The target is an SMI1/KNR4 family protein from Undibacterium, or possibly one domain of it, with the sequence MQNAGLEMLALPDAANRLHAITHPLPLALTAYYLCAGNSPVNTAYNELLQPEDLYAEQEHLIFMHENQGVVDWGIRLQDLMQDDPIVWQRNNDDGAWYAEDHHLSSFLMACWYWAEFGEDRPEEFFRLR

The starting design was a 63-residue minibinder: LDEIFEKILNFILDLLIEKMKFEVDRDPDLSEEEKKEKYKEVEEYVRTDVRKEGEENYEKYRQ

Folding the sequences together gives this model.
């Protein structure tokens, strides 16, 4: 009966660290940090930024870097008051932003699934939610 | 309570269960009967202890 990975899932001292943030933060990202912010999947392929490392750039709050630096993901600053905003990606070669086809909650779940199981995730796994 | 938090928590719990069952499935030292027992242990552990921890973290954050 091993639970060694469990204590590593939640962000250490999450409540205090999240309360220290001085800008709005969508509930979906807050919930993810509270439940899974310390999971190794967050840095296994792409890099989910620590709460203190979130930063604004080009009117987006950047929260994740693609593993080879080709794409960054962000949330438009105008959308930070939403609980579950649409995610945007920036192509770092040309600076263009494109909306993802996921809200933040679904995006984070997709990233976890890909990090654990690779590109063969079944779409129906997400519909079980 | 909060639909978004519940959505995230439930998804994390389901993924954790899937990962832990996958590890059980791949363990060459376990018999089929031992795997069945491990599946039950995983489900119980995740849906009770892990869920409780997530809910406690949320309540602490909200206060």
């Amino acid at each position: 009966m091993q639970n060694a990975g469990l204590e590593m899932l939640a962000l250490p001292d999450a409540a205090n660290r999240l309360h220290a943030i001085t800008h709005p933060l969508p509930l979906a990202l807050t919930a993810y940090y509270l439940c899974a912010g310390n999971s190794p999947v967050n840095t296994a392929y792409n890099e989910l930024l620590q709460p203190e490392d979130l930063y604004a750039e080009q009117e987006h709050l950047i929260f994740m870097h693609e593993n080879q630096g080709v794409v960054d993901w962000g949330i438009r600053l105008q959308d930070l008051m939403q609980d579950d905003p649409i995610v945007w990606q920036r192509n770092n070669d040309d600076g263009a932003w494109y909306a993802e086809d996921h809200h933040l909650s679904s995006f984070l779940m997709a990233c976890w699934y890909w990090a654990e199981f690779g590109e063969d995730r079944p779409e129906e796994f997400f519909r079980l939610r | 309570l909060d639909e978004i938090f519940e959505k995230i928590l439930n998804f994390i719990l389901d993924l954790l269960i899937e990962k832990m069952k996958f590890e059980v499935d791949r363990d060459p030292d376990l018999s089929e009967e031992e795997k069945k027992e491990k599946y039950k242990e995983v489900e119980e552990y995740v849906r009770t202890d892990v869920r409780k921890e997530g809910e406690e973290n949320y309540e602490k954050y909200r206060q």

The site was largely helical and hydrophobic. The binder's first helix ran from the target's Leu27, Ala31 and Cys35 toward Trp112, Phe117 and Phe125, with a salt bridge between binder Lys19 and target Glu116. Its second helix reached the target's Leu18, His19 and Leu34. All structures and outcomes here come from a prediction model, and real binding may differ. Every replacement was made in the binder and compared with the baseline, the best design up to that point.

The first trial, Asp2→Glu with Leu9→Trp, was predicted to be severely damaging. Asp2 had touched the target's Leu27 and Leu9 its Cys35, but the variant could not be placed on the target with confidence. An indole too bulky for the space beside Cys35 seemed a likelier cause than one extra methylene near the terminus.

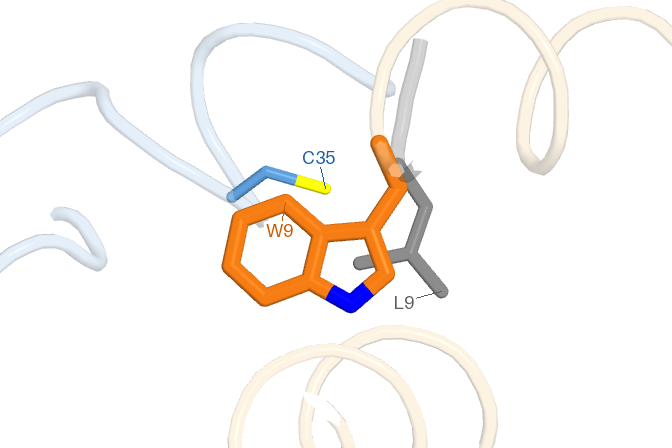
Leu9→Trp beside target Cys35, with the old side chain gray, the new one orange and the target's residues blue. Dashes in these pictures mark polar contacts in a single prediction; the text goes by what most predictions agree on, which may be fewer bonds.

Lys19→Pro and Tyr61→Leu together were expected to reduce affinity sharply, and again no reliable complex emerged. Lys19 had supplied the salt bridge, while Tyr61 had lain against the target's Ala15, Leu18, His19, Thr30 and Leu34. Proline lacks a backbone amide hydrogen and may have disrupted the first helix.

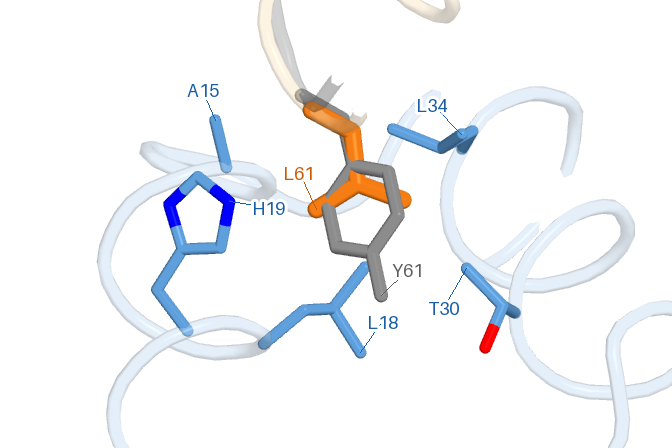
Tyr61→Leu with target Ala15, Leu18, His19, Thr30 and Leu34.

With Leu15→Asn, Gly54→Ala and Tyr61→Leu, the design was predicted to bind more tightly. Leu61 covered less surface than tyrosine but retained the target's Leu18 and His19, including a backbone hydrogen bond to the latter. Asn15 still met target Trp112, exchanging Phe125 for Tyr113 and Phe117, and Ala54 grazed target Leu34. Alanine may have steadied the second helix, though no replacement could be credited alone. Leu61's presence here also pointed to proline as the previous trial's problem. All three were carried into the baseline.

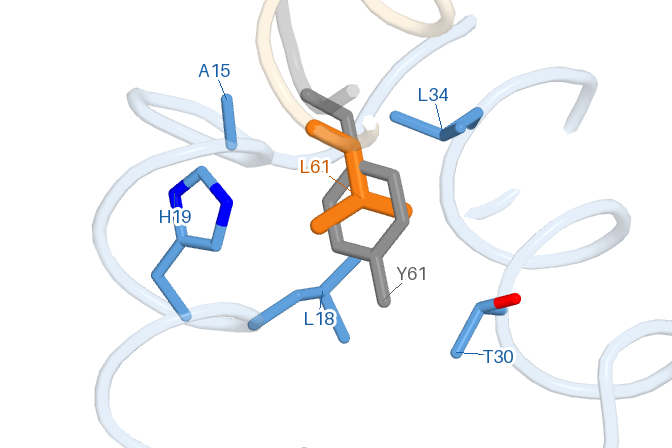
Tyr61→Leu among target Ala15, Leu18, His19, Thr30 and Leu34.

Val42→Ala with Lys60→Gly was expected to reduce affinity greatly. Position 42 had no lasting target contact in either form, whereas Lys60 had rested on target Ala15 and glycine only brushed target His19. That small change hardly explained the result, so a less stable second helix may have contributed.

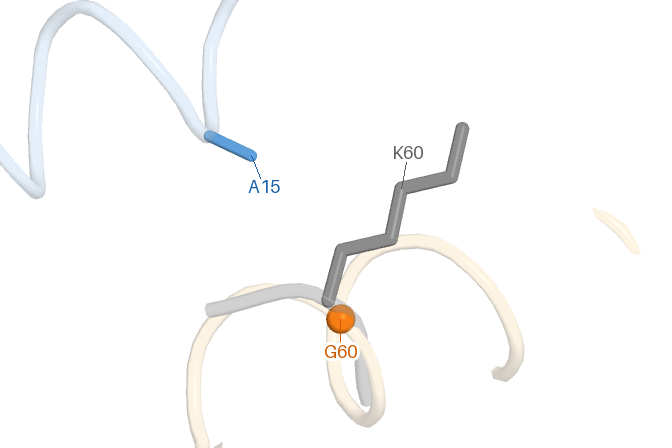
Lys60→Gly near target Ala15.

Lys19→Ile combined with Glu23→Lys was expected to enhance affinity greatly. The binder shifted, and Ile19, giving up lysine's salt bridge, nestled among the target's Trp112, Tyr113, Phe117 and Phe125. Position 23, previously without a steady contact, now touched target Phe117 and took over the bridge to target Glu116. The pair appeared to divide the work, with hydrocarbon against the aromatic rings and a positive charge one helical turn along. At the other end, binder Ile8 gained target Leu27 and Asp83, and binder Asp2 was no longer close to that aspartate's like charge. Both replacements joined the baseline.

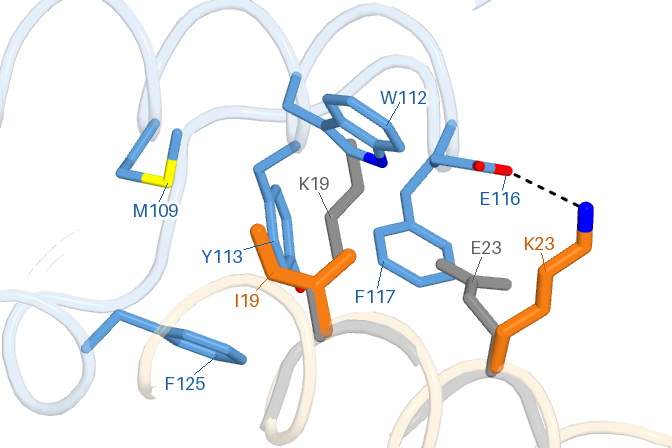
Lys19→Ile and Glu23→Lys, with the old binder laid onto the new pose, beside target Met109, Trp112, Tyr113, Glu116, Phe117 and Phe125.

The next variant, Phe22→Ile plus Ala54→Met, was predicted to bind more weakly. Ile22 held on to target Phe117 but traded Tyr113 for Phe125. Met54 met the same target residues as alanine, Leu34 and Cys35, while binder Leu9 and Tyr58 lost target Cys35 and Leu27, respectively. The longer side chain may have crowded its neighbours off the surface.

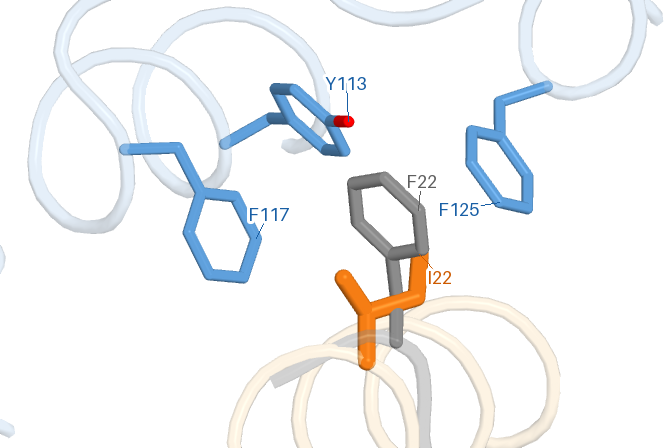
Phe22→Ile with target Tyr113, Phe117 and Phe125.

A large loss of affinity was predicted when Ile8→Val, Ile19→Val and Arg26→Ala were combined. Val8 retained only Ala28 of its target partners, Val19 no longer reached target Tyr113 or Phe117, and Ala26 also lost Phe117. Shortening all three side chains probably left the first helix underpacked at both ends.

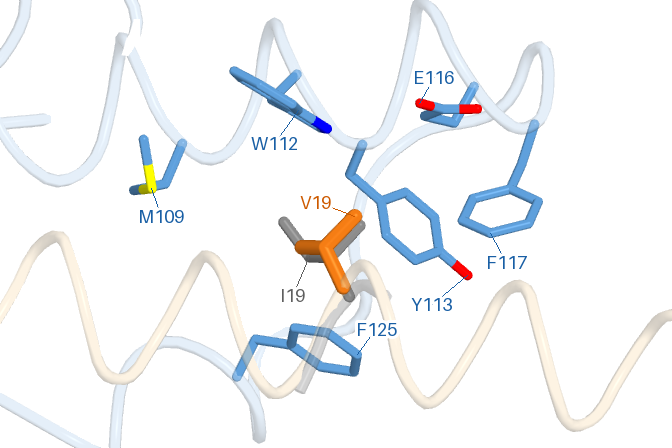
Ile19→Val with target Met109, Trp112, Tyr113, Glu116, Phe117 and Phe125.

Arg26→Trp with Leu61→Asn was expected to reduce affinity. Tryptophan simply preserved the contact with target Phe117. Asn61 kept the backbone hydrogen bond to target His19 and added one to the backbone of target Ala15, but abandoned the packing against Leu18 and His19. The new bond may not have repaid that loss.

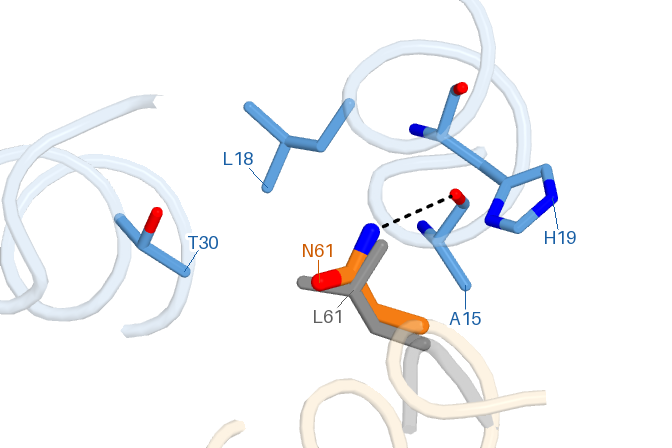
Leu61→Asn with target Ala15, Leu18, His19 and Thr30.

Phe11→Gln, Ile19→Val and Glu41→Phe were together predicted to be very damaging. Phe11 had covered the target's Ser105 and Ser106, whereas glutamine only skimmed that region. Val19 again let go of target Tyr113 and Phe117, and its new contact with target Phe126, like that of Phe41 with target Leu6, apparently did not compensate.

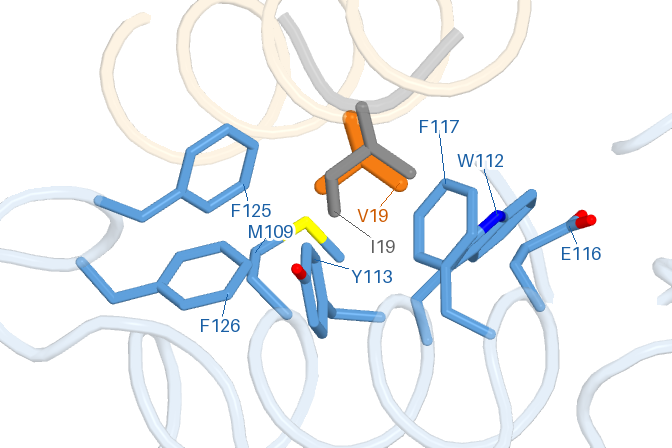
Ile19→Val with target Met109, Trp112, Tyr113, Glu116, Phe117, Phe125 and Phe126.

Phe22→Met with Glu41→Leu was predicted to be tolerated, with little change, and the baseline stood. Methionine retained both target Tyr113 and Phe117, suggesting that position 22 needed nonpolar reach more than a ring. Position 41 stayed clear of the target.

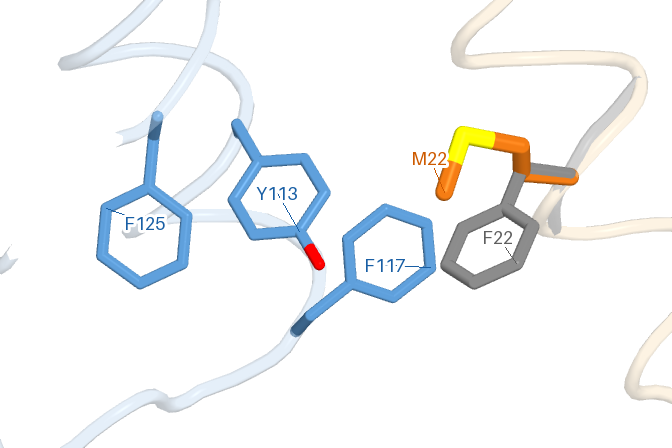
Phe22→Met with target Tyr113, Phe117 and Phe125.

The design carrying Leu9→Val, Ile19→Arg and Ala54→Ile was predicted to bind far more weakly. Arg19 formed a salt bridge with target Glu116 but lost all of isoleucine's aromatic partners, and the binder moved. Val9 scarcely reached target Cys35, and Ile54 lost target Leu34. Although the causes were entangled, a charge at 19 looked a poor substitute for hydrophobic packing.

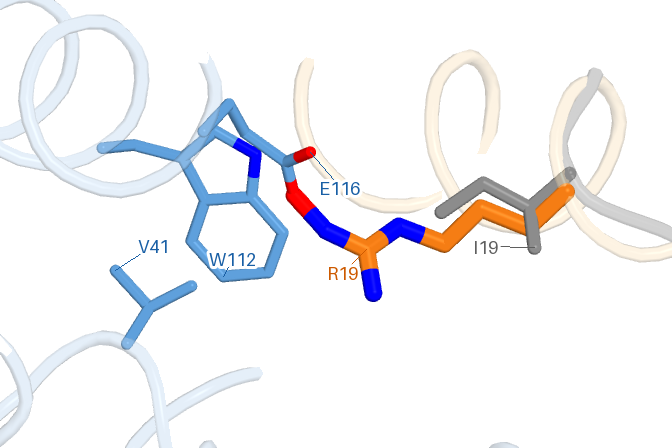
Ile19→Arg, with the old binder laid onto the new pose, beside target Val41, Trp112 and Glu116.

Ile4→Met, Leu9→Phe and Tyr45→Gln were expected to reduce affinity substantially. Met4 and Phe9 kept their predecessors' partners, but Gln45 gave up tyrosine's hydrogen bond to the backbone of target Glu7 and leaned on target Leu6. Binder Leu13 also lost target Cys35, perhaps displaced by the nearby ring of Phe9.

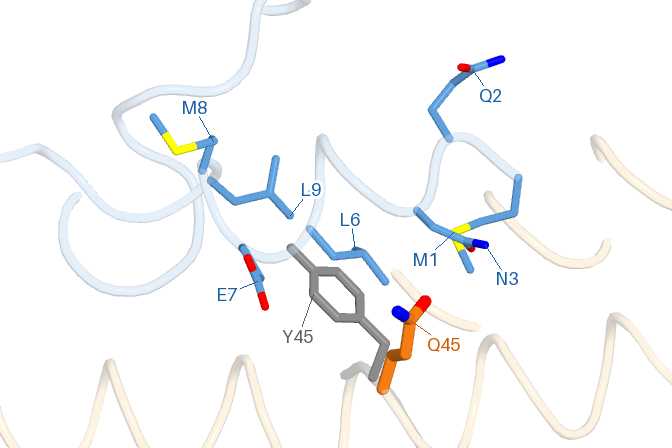
Tyr45→Gln with target Met1, Gln2, Asn3, Leu6, Glu7, Met8 and Leu9.

Two charge reversals, Lys7→Glu and Glu59→Lys, left predicted affinity about the same and were not kept. Neither position engaged the target steadily before or after, which presumably explained the indifference.

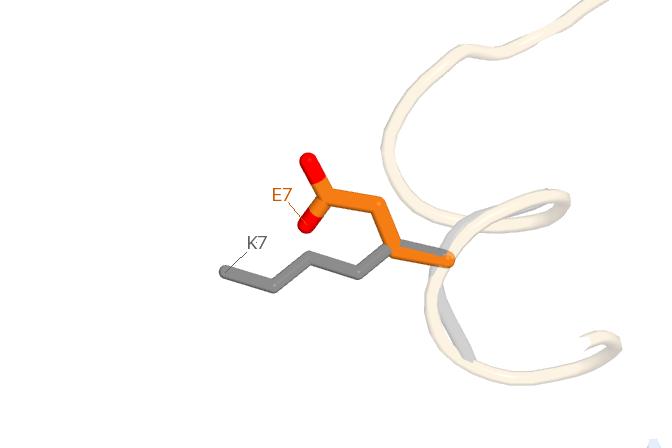
Lys7→Glu, with no target residue close enough to be drawn.

For Phe5→Leu with Ala54→Leu, the prediction was much weaker binding. Leu5 exchanged the target's Ala31 and Leu34 for Leu27. Leu54 kept alanine's partners, yet binder Leu9 and Val50 lost target Cys35 and binder Tyr58 lost target Leu27. This echoed the Met54 variant and again suggested crowding, which new contacts around target Phe126 did not offset.

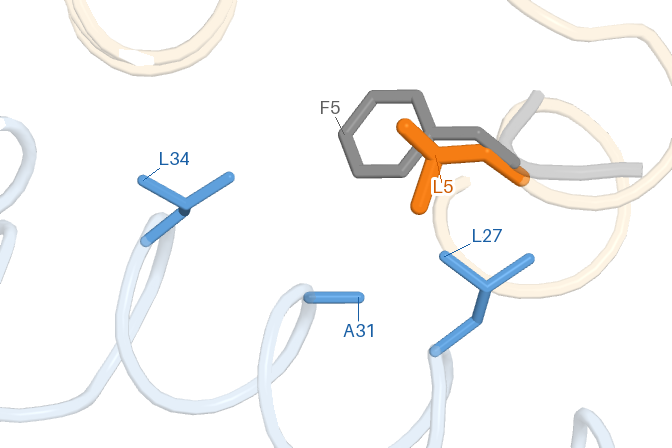
Phe5→Leu with target Leu27, Ala31 and Leu34.

Ile12→Lys and Glu18→Leu were predicted to be strongly damaging as a pair. On contacts alone they looked promising: Lys12 kept the target's Ala31, Tyr32, Cys35 and Met109 and hydrogen-bonded to the backbone of Ala28, while Leu18 gained target Phe125. The likely cost was burying a charge in a mostly nonpolar pocket with no acidic partner.

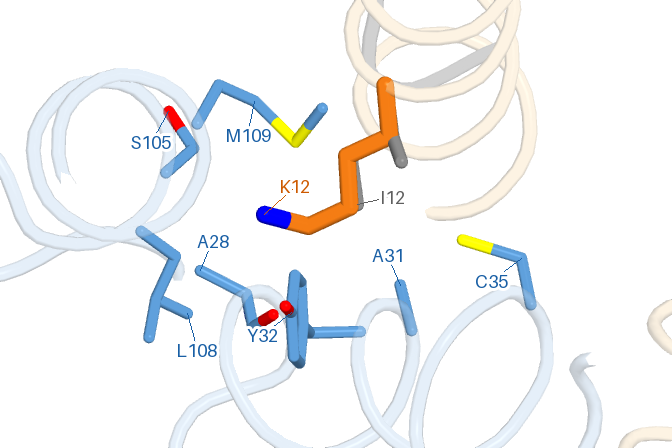
Ile12→Lys with target Ala28, Ala31, Tyr32, Cys35, Ser105, Leu108 and Met109.

Ile8→Leu, Ile12→Met and Arg26→Tyr were expected to leave affinity essentially unchanged, so the baseline remained. Leu8 still touched target Leu27 and Ala28, and Met12 occupied isoleucine's pocket without a charge, adding target Ala28 and Ser105. Tyr26 lost target Phe117, so that contact was perhaps dispensable, unless gains elsewhere masked its loss.

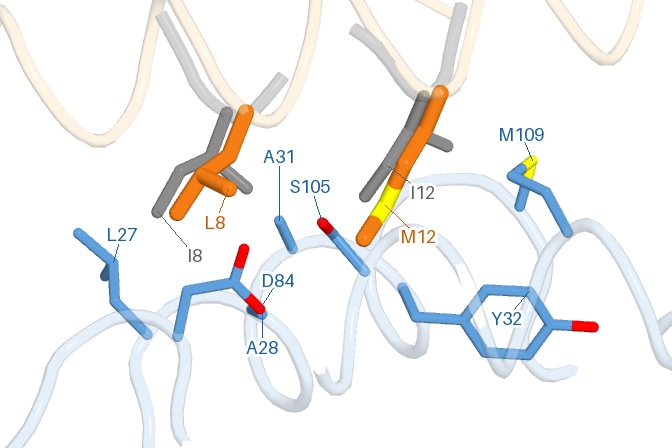
Ile12→Met and Ile8→Leu with target Leu27, Ala28, Ala31, Tyr32, Asp84, Ser105 and Met109.

Phe5→Tyr with Val50→Ala was predicted to weaken binding. Tyr5 stayed on target Ala31 and Leu34, but Ala50 fell short of target Cys35, and binder Tyr58 lost target Leu27. Either the lost packing or a hydroxyl in nonpolar surroundings could have been responsible.

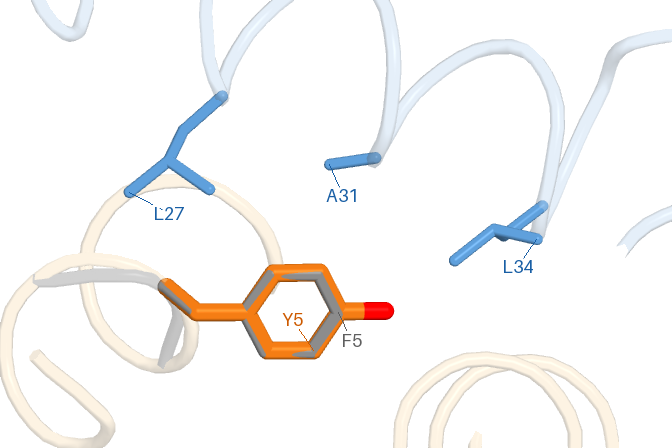
Phe5→Tyr with target Leu27, Ala31 and Leu34.

The best design was therefore the fifth trial's, carrying Leu15→Asn, Lys19→Ile, Glu23→Lys, Gly54→Ala and Tyr61→Leu. It was predicted to bind far more tightly than the start, with a confidently modelled interface. Its sequence was LDEIFEKILNFILDNLIEIMKFKVDRDPDLSEEEKKEKYKEVEEYVRTDVRKEAEENYEKLRQ

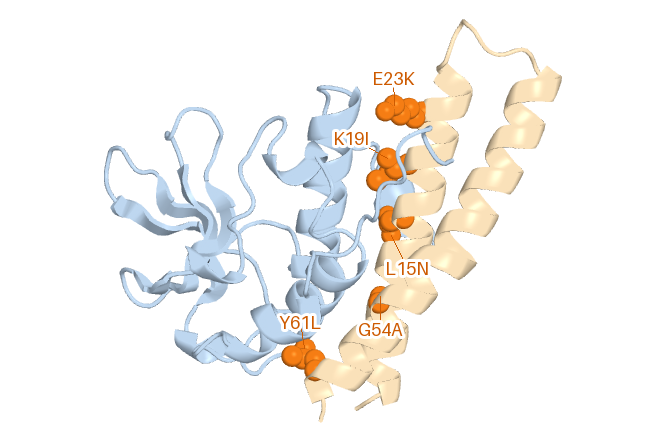
The whole final complex, with the target pale blue, the binder pale orange and side chains that differ from the start as orange spheres.

Although replacements always came in groups, the predictions favored a recognizable pattern. The target's aromatic cluster of Trp112, Tyr113, Phe117 and Phe125 was best served by isoleucine at binder position 19 and phenylalanine or methionine at 22, with Lys23 pairing with target Glu116. The target surface from Leu27 to Cys35 favored closely fitted hydrophobic side chains from the binder: Phe5, isoleucine or leucine at 8, Leu9, isoleucine or methionine at 12, Val50 and a small Ala54. Binder Phe11, Tyr45, Lys60 and Leu61 also appeared worth preserving, whereas positions 7, 41 and 59 seemed permissive. The predictions argued against a charge at 12 or 19, proline or glycine in the helices, shorter side chains at the hydrophobic anchors, and extra bulk at 9 or 54.